The starting design was a 69-residue helical minibinder that lay against a mostly loop-covered face of its target, the RlpA-like protein double-psi beta-barrel domain-containing protein from Mycena.

Target sequence: MQFKFLALLSAFVTVAVAQELEDSGHLFIPDGALGSCGNPVLDTDLAVALGPAHWSDAFCGQTIQVAVQGSPSETVSVVVQDECLTCLKNQILLTPAAFTALIGNSPNKTIPVIYNLPE

Starting binder sequence: SSEEEKLYKKFYKYMFKRYKKQYEETNYDGAGNISDEEIKKKFEKYFKKHKKKMKKRFKKFKKRKFLKR

Backbone model:
């Protein structure tokens, strides 16, 4: 009788190796316009638009982490609410609230970012 | 139907407005010299390349218009 064991601690945290993506983040002013996820997107929402290379309807309403390159531990949580139709490679759009959370009050409209996709 | 065609034209215009605005946002530092006709050609190419996605989005667009009335 060989029962013993192996009470695997079923609390495996599966750390998937998340692909971190780097490119420019661009300010966009949604001003309440309807996003690709079907919701109005406000300038005050912490929201992101993903480019066509990474877009999936399944990502709508999910949260990702965005940081400025060079400060990868200073993340801002943003919700996927739109598709950036014109983004190349890994470029993203970020709302004014997300920009302010990342870099404060700055005149910059483009910043170098690092982010992940939802699982 | 004639009503569906009108909705599709509204959808197409809506998507072009989004594309144009986003083009300006992703090309802010260099976009001042591109004409609307050039942006429209880029949008037409994008729309054709992503036909399946556009059909899916048009279905969502129709559903929301019917719900809002």
């Amino acid at each position: 009788m060989q029962f013993k064991f192996l009470a695997l601690l079923s609390a495996f945290v599966t750390v998937a190796v998340a692909q971190e993506l780097e490119d420019s983040g661009h300010l966009f002013i949604p001003d309440g316009a309807l996003g690709s996820c079907g919701n109005p997107v406000l300038d005050t929402d912490l929201a992101v638009a993903l480019g066509p290379a990474h877009w999936s309807d399944a990502f709508c309403g999910q949260t990702i982490q965005v940081a400025v390159q060079g400060s990868p531990s200073e993340t801002v949580s943003v919700v996927v609410q739109d598709e950036c139709l014109t983004c190349l490679k890994n470029q993203i759009l970020l709302t004014p609230a997300a920009f302010t959370a990342l870099i404060g009050n700055s005149p910059n409209k483009t910043i170098p970012v690092i982010y992940n996709l939802p699982e | 139907s004639s009503e569906e065609e009108k909705l599709y034209k509204k959808f197409y215009k809506y998507m072009f407005k989004r594309y144009k605005k986003q083009y300006e946002e992703t090309n802010y530092d260099g976009a001042g010299n591109i004409s609307d006709e050039e942006i429209k050609k880029k949008f037409e190419k994008y729309f054709k390349k992503h036909k399946k996605k556009m059909k899916k989005r048009f279905k969502k667009f129709k559903k929301r218009k019917f719900l809002k009335r």

The binder's first helix supplied most of the interface. Its Arg18 formed a salt bridge with target Asp82, its Gln22 rested against target Cys84, Leu85, Thr86 and Leu93, and its Tyr19 and Tyr23 flanked the same loop. From the third helix, basic side chains paired with target Glu83 and Asp57. All structures and effects described here were computed by comparing predicted interfaces, and none was measured. Each candidate was compared with the baseline, the best design up to that point.

## Candidate 1

Changing binder Tyr14 to Phe, Lys21 to Ala and Arg64 to Lys gave a candidate that scored far below the baseline. The original side chains had hydrogen-bonded to the target backbone at Leu34, Ile29 and Gly38, respectively, and none of their replacements kept a stable contact. Bonds to target Asp57 and Ser36 also disappeared elsewhere. The damage could not be assigned to any one substitution.

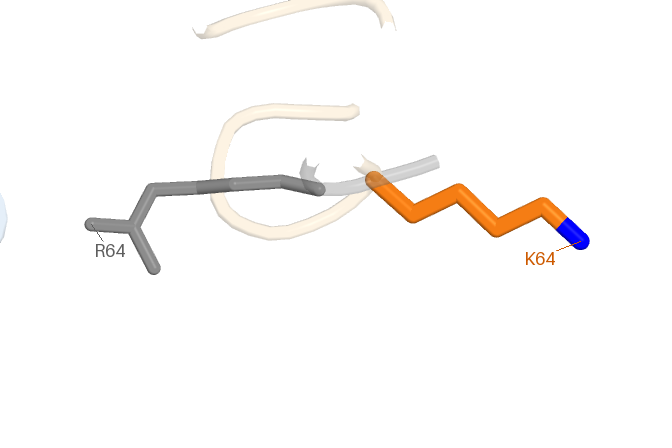
Arg64 to Lys, with the old binder laid onto the new pose, the old side chain gray and the new one orange; target residues, blue in close-ups, are too distant to appear. Dashes in these pictures mark polar contacts in a single prediction; some don't hold up in repeat predictions, and the text doesn't count them.

## Candidate 2

On its own, Arg64 to Lys was predicted to be tolerated, leaving the baseline unchanged. Lysine gave up the contacts with target Gly38, and binder Tyr14 lost its hydrogen bond to target Leu34. These interactions therefore seemed dispensable.

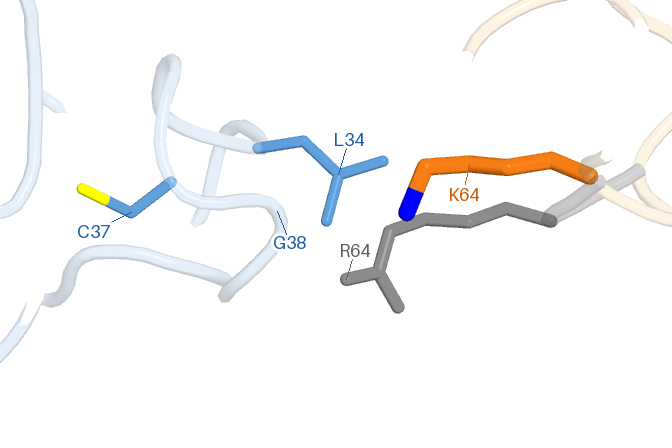
Arg64 to Lys, with target Leu34, Cys37 and Gly38.

## Candidate 3

The predicted effect of Lys21 to Gln was negative. Both side chains hydrogen-bonded to the backbone of target Ile29, so the contacts did not explain the decline. Losing a positive charge beside an acidic target may have contributed.

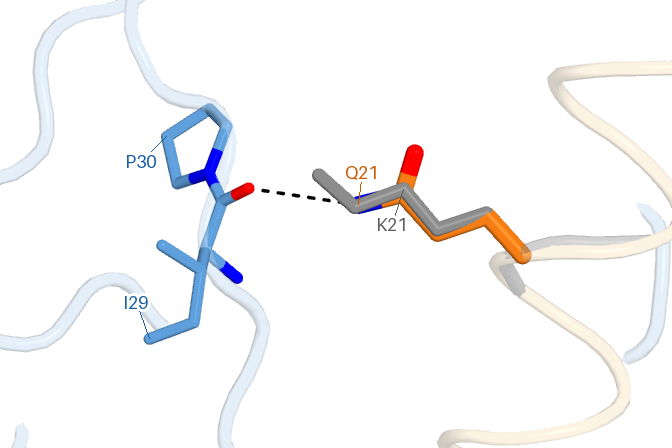
Lys21 to Gln, with target Ile29 and Pro30.

## Candidate 4

Tyr19 to Phe combined with Arg57 to His scored below the baseline. Phenylalanine preserved the packing against target Leu85 and Thr86. The shorter, largely neutral histidine only grazed target Ser36 and Glu83, where arginine had made a hydrogen bond and a salt bridge. That loss was the likelier cause, although binder Lys60 gained a bond to the Ser36 backbone.

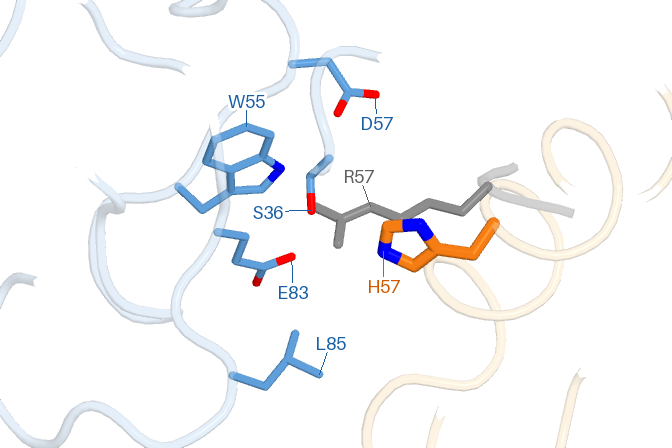
Arg57 to His, with target Ser36, Trp55, Asp57, Glu83 and Leu85.

## Candidate 5

Together, Arg18 to Asn and Gln22 to Val were predicted to be severely damaging, and the binder could no longer be placed reliably. Arg18 had linked target Ser36, Asp82 and Glu83, while Gln22 had bonded to the backbone of Glu83 and Leu85. Both replacements were shorter and may have been unable to span the gap.

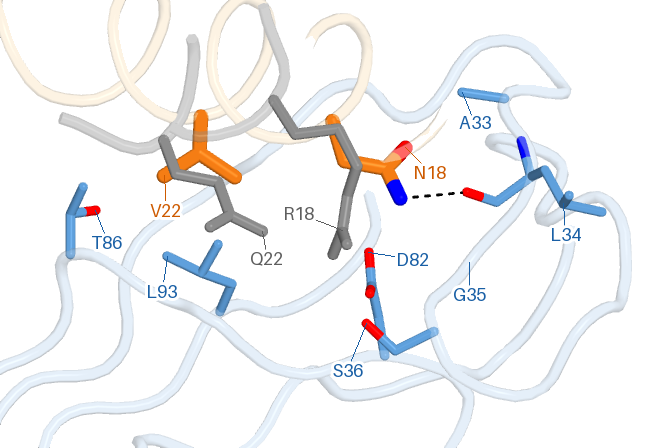
Gln22 to Val and Arg18 to Asn, with target residues including Ser36, Asp82, Thr86 and Leu93.

## Candidate 6

The combination of Arg18 to Met, Glu25 to Phe and Arg57 to Lys had a negative predicted effect. Methionine exchanged arginine's polar network for a contact with target Ala33. Phenylalanine lay along target Leu27, Phe28 and Ile29 without the former hydrogen bonds, whereas lysine still bonded to Ser36 and Glu83. The lost charge at position 18 was a plausible cause, but was not isolated.

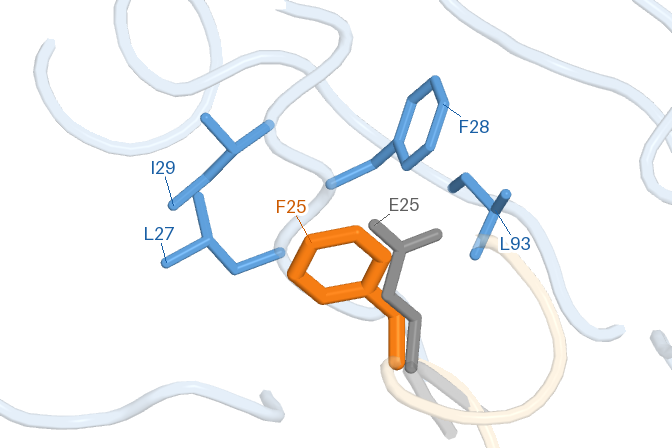
Glu25 to Phe, with target Leu27, Phe28, Ile29 and Leu93.

## Candidate 7

With Arg18 to Asn and Lys21 to Ile, the design scored far below the baseline. Its position on the target was too uncertain for contacts to be read. The pair removed two positive charges, and probably the salt bridge to target Asp82 and the hydrogen bond to Ile29.

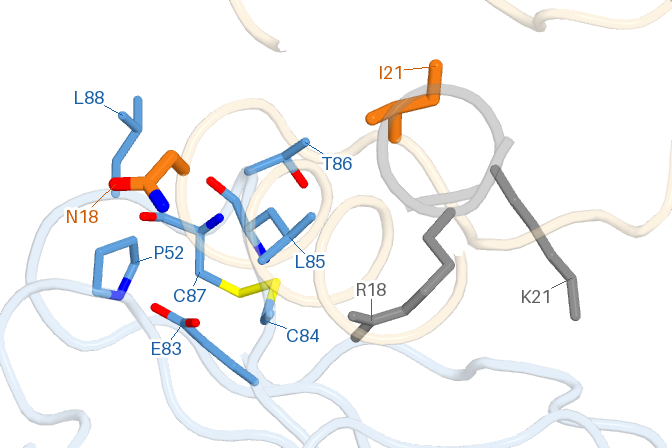
Arg18 to Asn and Lys21 to Ile, laid onto the earlier design's pose, with target residues including Glu83, Leu85 and Thr86.

## Candidate 8

The single substitution Gln22 to Ala had a strongly negative predicted effect and left no dependable binding geometry. A methyl group presumably could not fill the space that glutamine had occupied among target Cys84, Leu85, Thr86 and Leu93, suggesting that position 22 anchored the first helix.

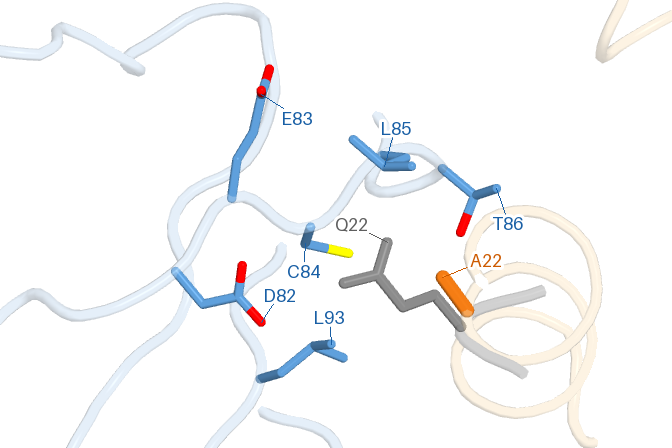
Gln22 to Ala, with target Asp82 through Thr86 and Leu93.

## Candidate 9

Glu25 to Ala scored above the baseline and was carried forward. Alanine retained the main-chain hydrogen bond to target His26 but gave up the contacts with Phe28 and Ile29. Binder Lys21 and Gln22 now packed against Phe28, although Gln22 lost its packing with target Thr86. Removing the carboxylate may have let these neighbours settle around the aromatic ring.

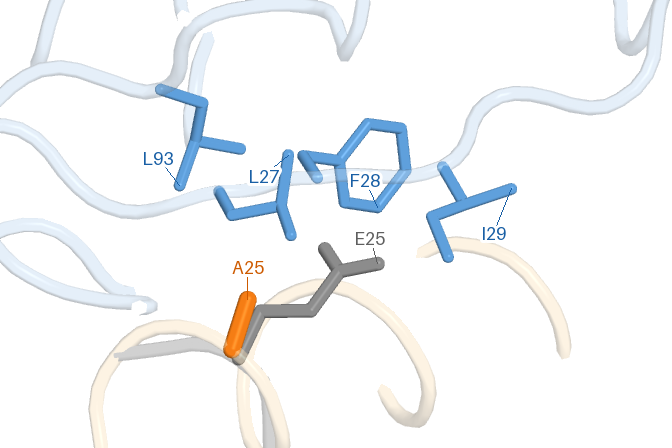
Glu25 to Ala, with target Leu27, Phe28, Ile29 and Leu93.

## Candidate 10

Ala25 to Val, Arg57 to Lys and Leu67 to Met were jointly predicted to be tolerated, and were not retained. Valine added contact with target Phe28, lysine kept the Glu83 salt bridge and bonded to Ser36, and position 67 remained off the interface. Binder Tyr28 lost contact with target Lys109. The added contacts brought no net benefit.

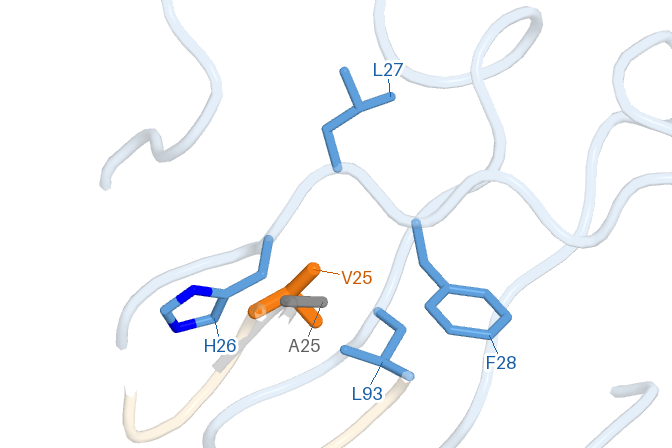
Ala25 to Val, with target His26, Leu27, Phe28 and Leu93.

## Candidate 11

Gln22 to Met with Arg57 to Tyr was predicted to be advantageous, and both entered the baseline. Methionine surrendered glutamine's side-chain hydrogen bonds but nestled among target Phe28, Cys84, Leu85, Thr86 and Leu93, keeping the main-chain bond to Thr86. A flexible nonpolar chain plausibly suited this largely hydrophobic site. Tyrosine replaced the salt bridge to target Glu83 with hydrogen bonds to Glu83 and Ser36, and binder Lys53 and Lys60 gained contacts with those two residues, respectively. Either substitution, or both, could have produced the gain.

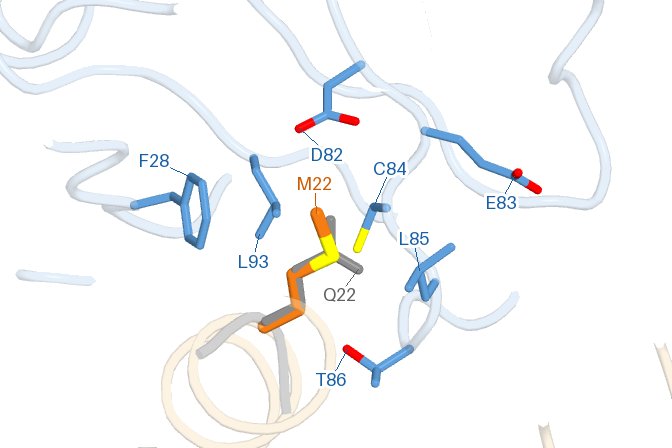
Gln22 to Met, with target residues including Phe28, Cys84, Leu85, Thr86 and Leu93.

## Candidate 12

Asp29 to Glu scored level with the baseline and was set aside. Neither acidic side chain engaged the target consistently, so the extra length apparently made little difference.

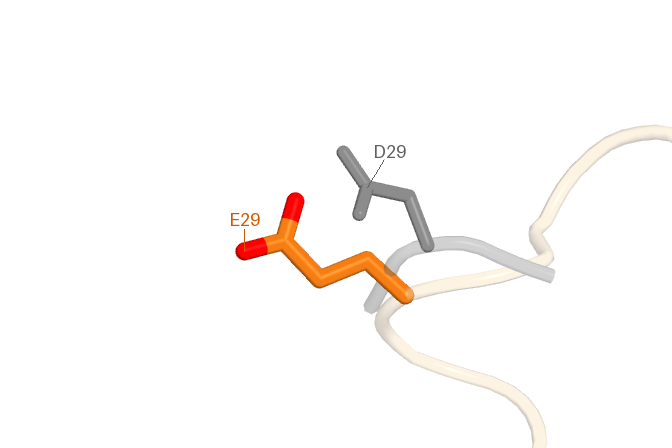
Asp29 to Glu, with no target residue near enough to be drawn.

## Candidate 13

The predicted effect of Thr26 to Val was neutral, and the baseline stood. Exchanging a hydroxyl for a methyl group removed the hydrogen bond to target Thr86 and the contact with His26, while packing against Cys87 persisted. The hydroxyl thus appeared unnecessary.

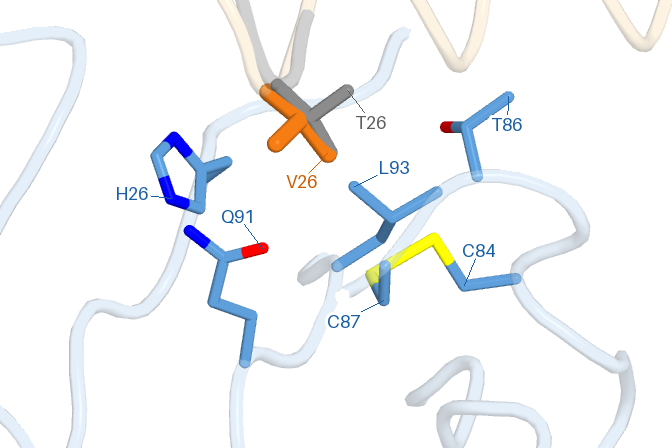
Thr26 to Val, with target residues including His26, Thr86 and Cys87.

## Candidate 14

A candidate carrying Lys10 to Met, Thr26 to Val and Arg64 to Tyr scored above the baseline and replaced it. Position 10 had no lasting target contact before or after, and valine again touched only target Cys87. Tyrosine lay against target Leu34 and Pro40, as arginine had by this stage. An aromatic ring may have suited that nonpolar patch better, but the partners were unchanged and a contribution from the other substitutions could not be excluded.

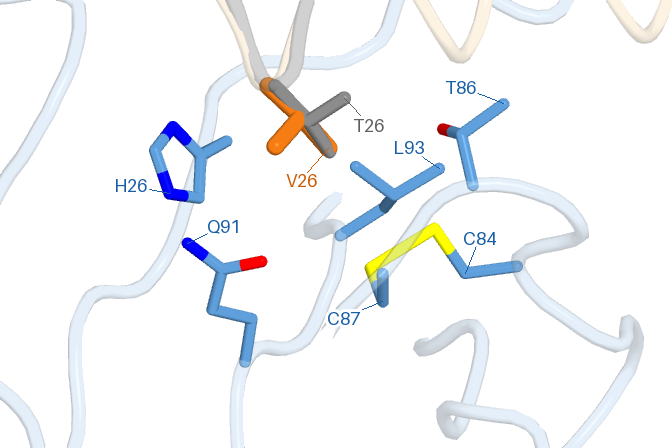
Thr26 to Val, with target His26, Cys84, Thr86, Cys87, Gln91 and Leu93.

## Candidate 15

Tyr14 to Ala, Lys20 to Arg and Lys51 to Met together scored about the same as the baseline and were not adopted. Alanine lost both the hydrogen bond and the packing with target Leu34, while positions 20 and 51 stayed out of contact. Either Tyr14 contributed little, or new contacts from binder Tyr57 to target Trp55 and from binder Lys60 to target Gly38 compensated.

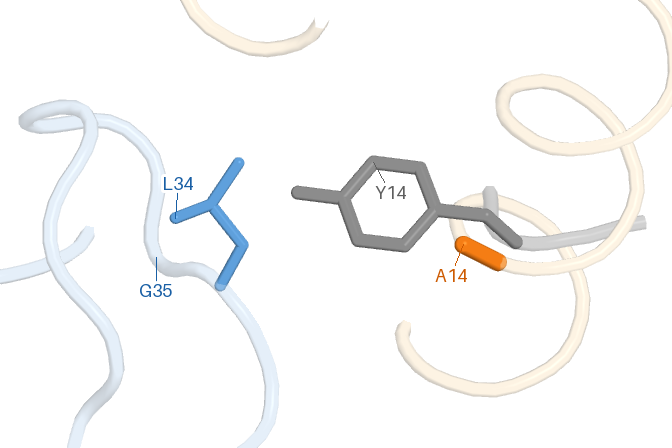
Tyr14 to Ala, with target Leu34 and Gly35.

## Candidate 16

Arg18 to Lys was predicted to be tolerated, though arginine remained in the baseline. Lysine reproduced the hydrogen bond to target Ser36, the salt bridge with Asp82 and the packing against Leu85, while binder Tyr57 lost its bond to Ser36. Set beside the poorer candidates containing asparagine or methionine here, this suggested that a long, positively charged side chain was what mattered.

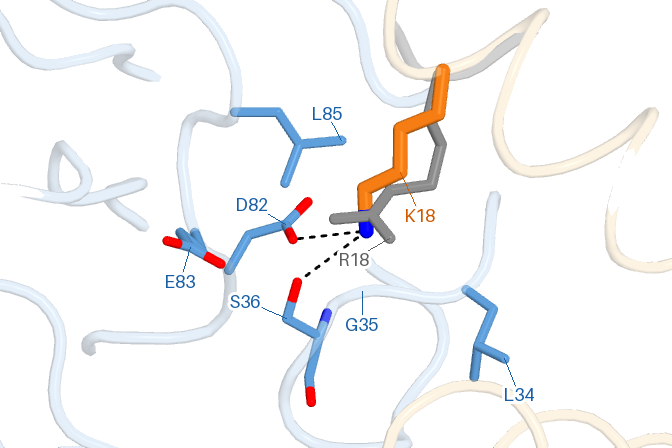
Arg18 to Lys, with target residues including Ser36, Asp82 and Leu85.

## Candidate 17

Lys45 to Asn had a neutral predicted effect and was not kept. This second-helix position made no persistent contact with the target in either form.

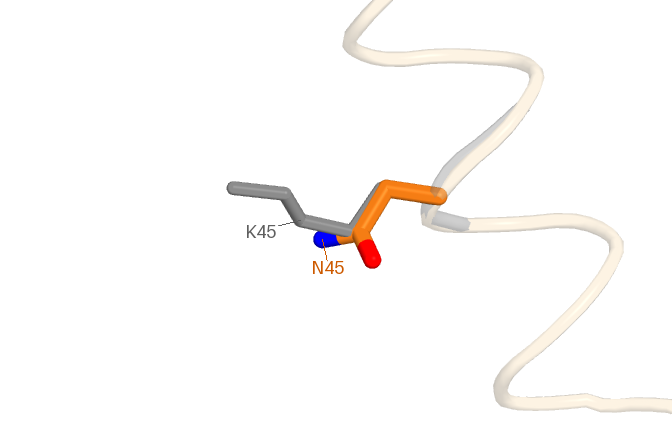
Lys45 to Asn, with no target residue near enough to be drawn.

## The resulting design

Candidate 14 was the best design overall, scoring far above the start with a confidently predicted interface. It carried Lys10 to Met, Gln22 to Met, Glu25 to Ala, Thr26 to Val, Arg57 to Tyr and Arg64 to Tyr.

Final binder sequence: SSEEEKLYKMFYKYMFKRYKKMYEAVNYDGAGNISDEEIKKKFEKYFKKHKKKMKKYFKKFKKYKFLKR

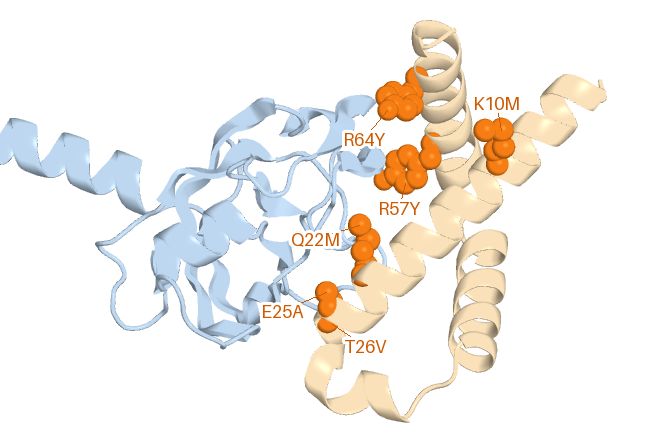
The final complex, with the target pale blue, the binder pale orange and the side chains that differ from the start as orange spheres.

The predictions favored an interface built on the binder's first helix. Position 22 called for a long side chain, such as methionine, to fill the site between target Phe28, Leu85 and Leu93, and position 18 for arginine or lysine to meet target Asp82 and Ser36. Lysine was preferred at position 21 and a small uncharged residue at 25, while threonine and valine served equally at 26. Binder Tyr19, Tyr23 and Tyr46 covered target Leu85 and Thr86, although their importance was never tested separately.

On the third helix, the favored design paired lysines with target Glu83 and Asp57 and placed tyrosines at positions 57 and 64, each introduced alongside other substitutions. The predictions argued against shortening position 22 or replacing Lys21 with a neutral residue and, less directly, against removing the charge at 18 or placing histidine at 57.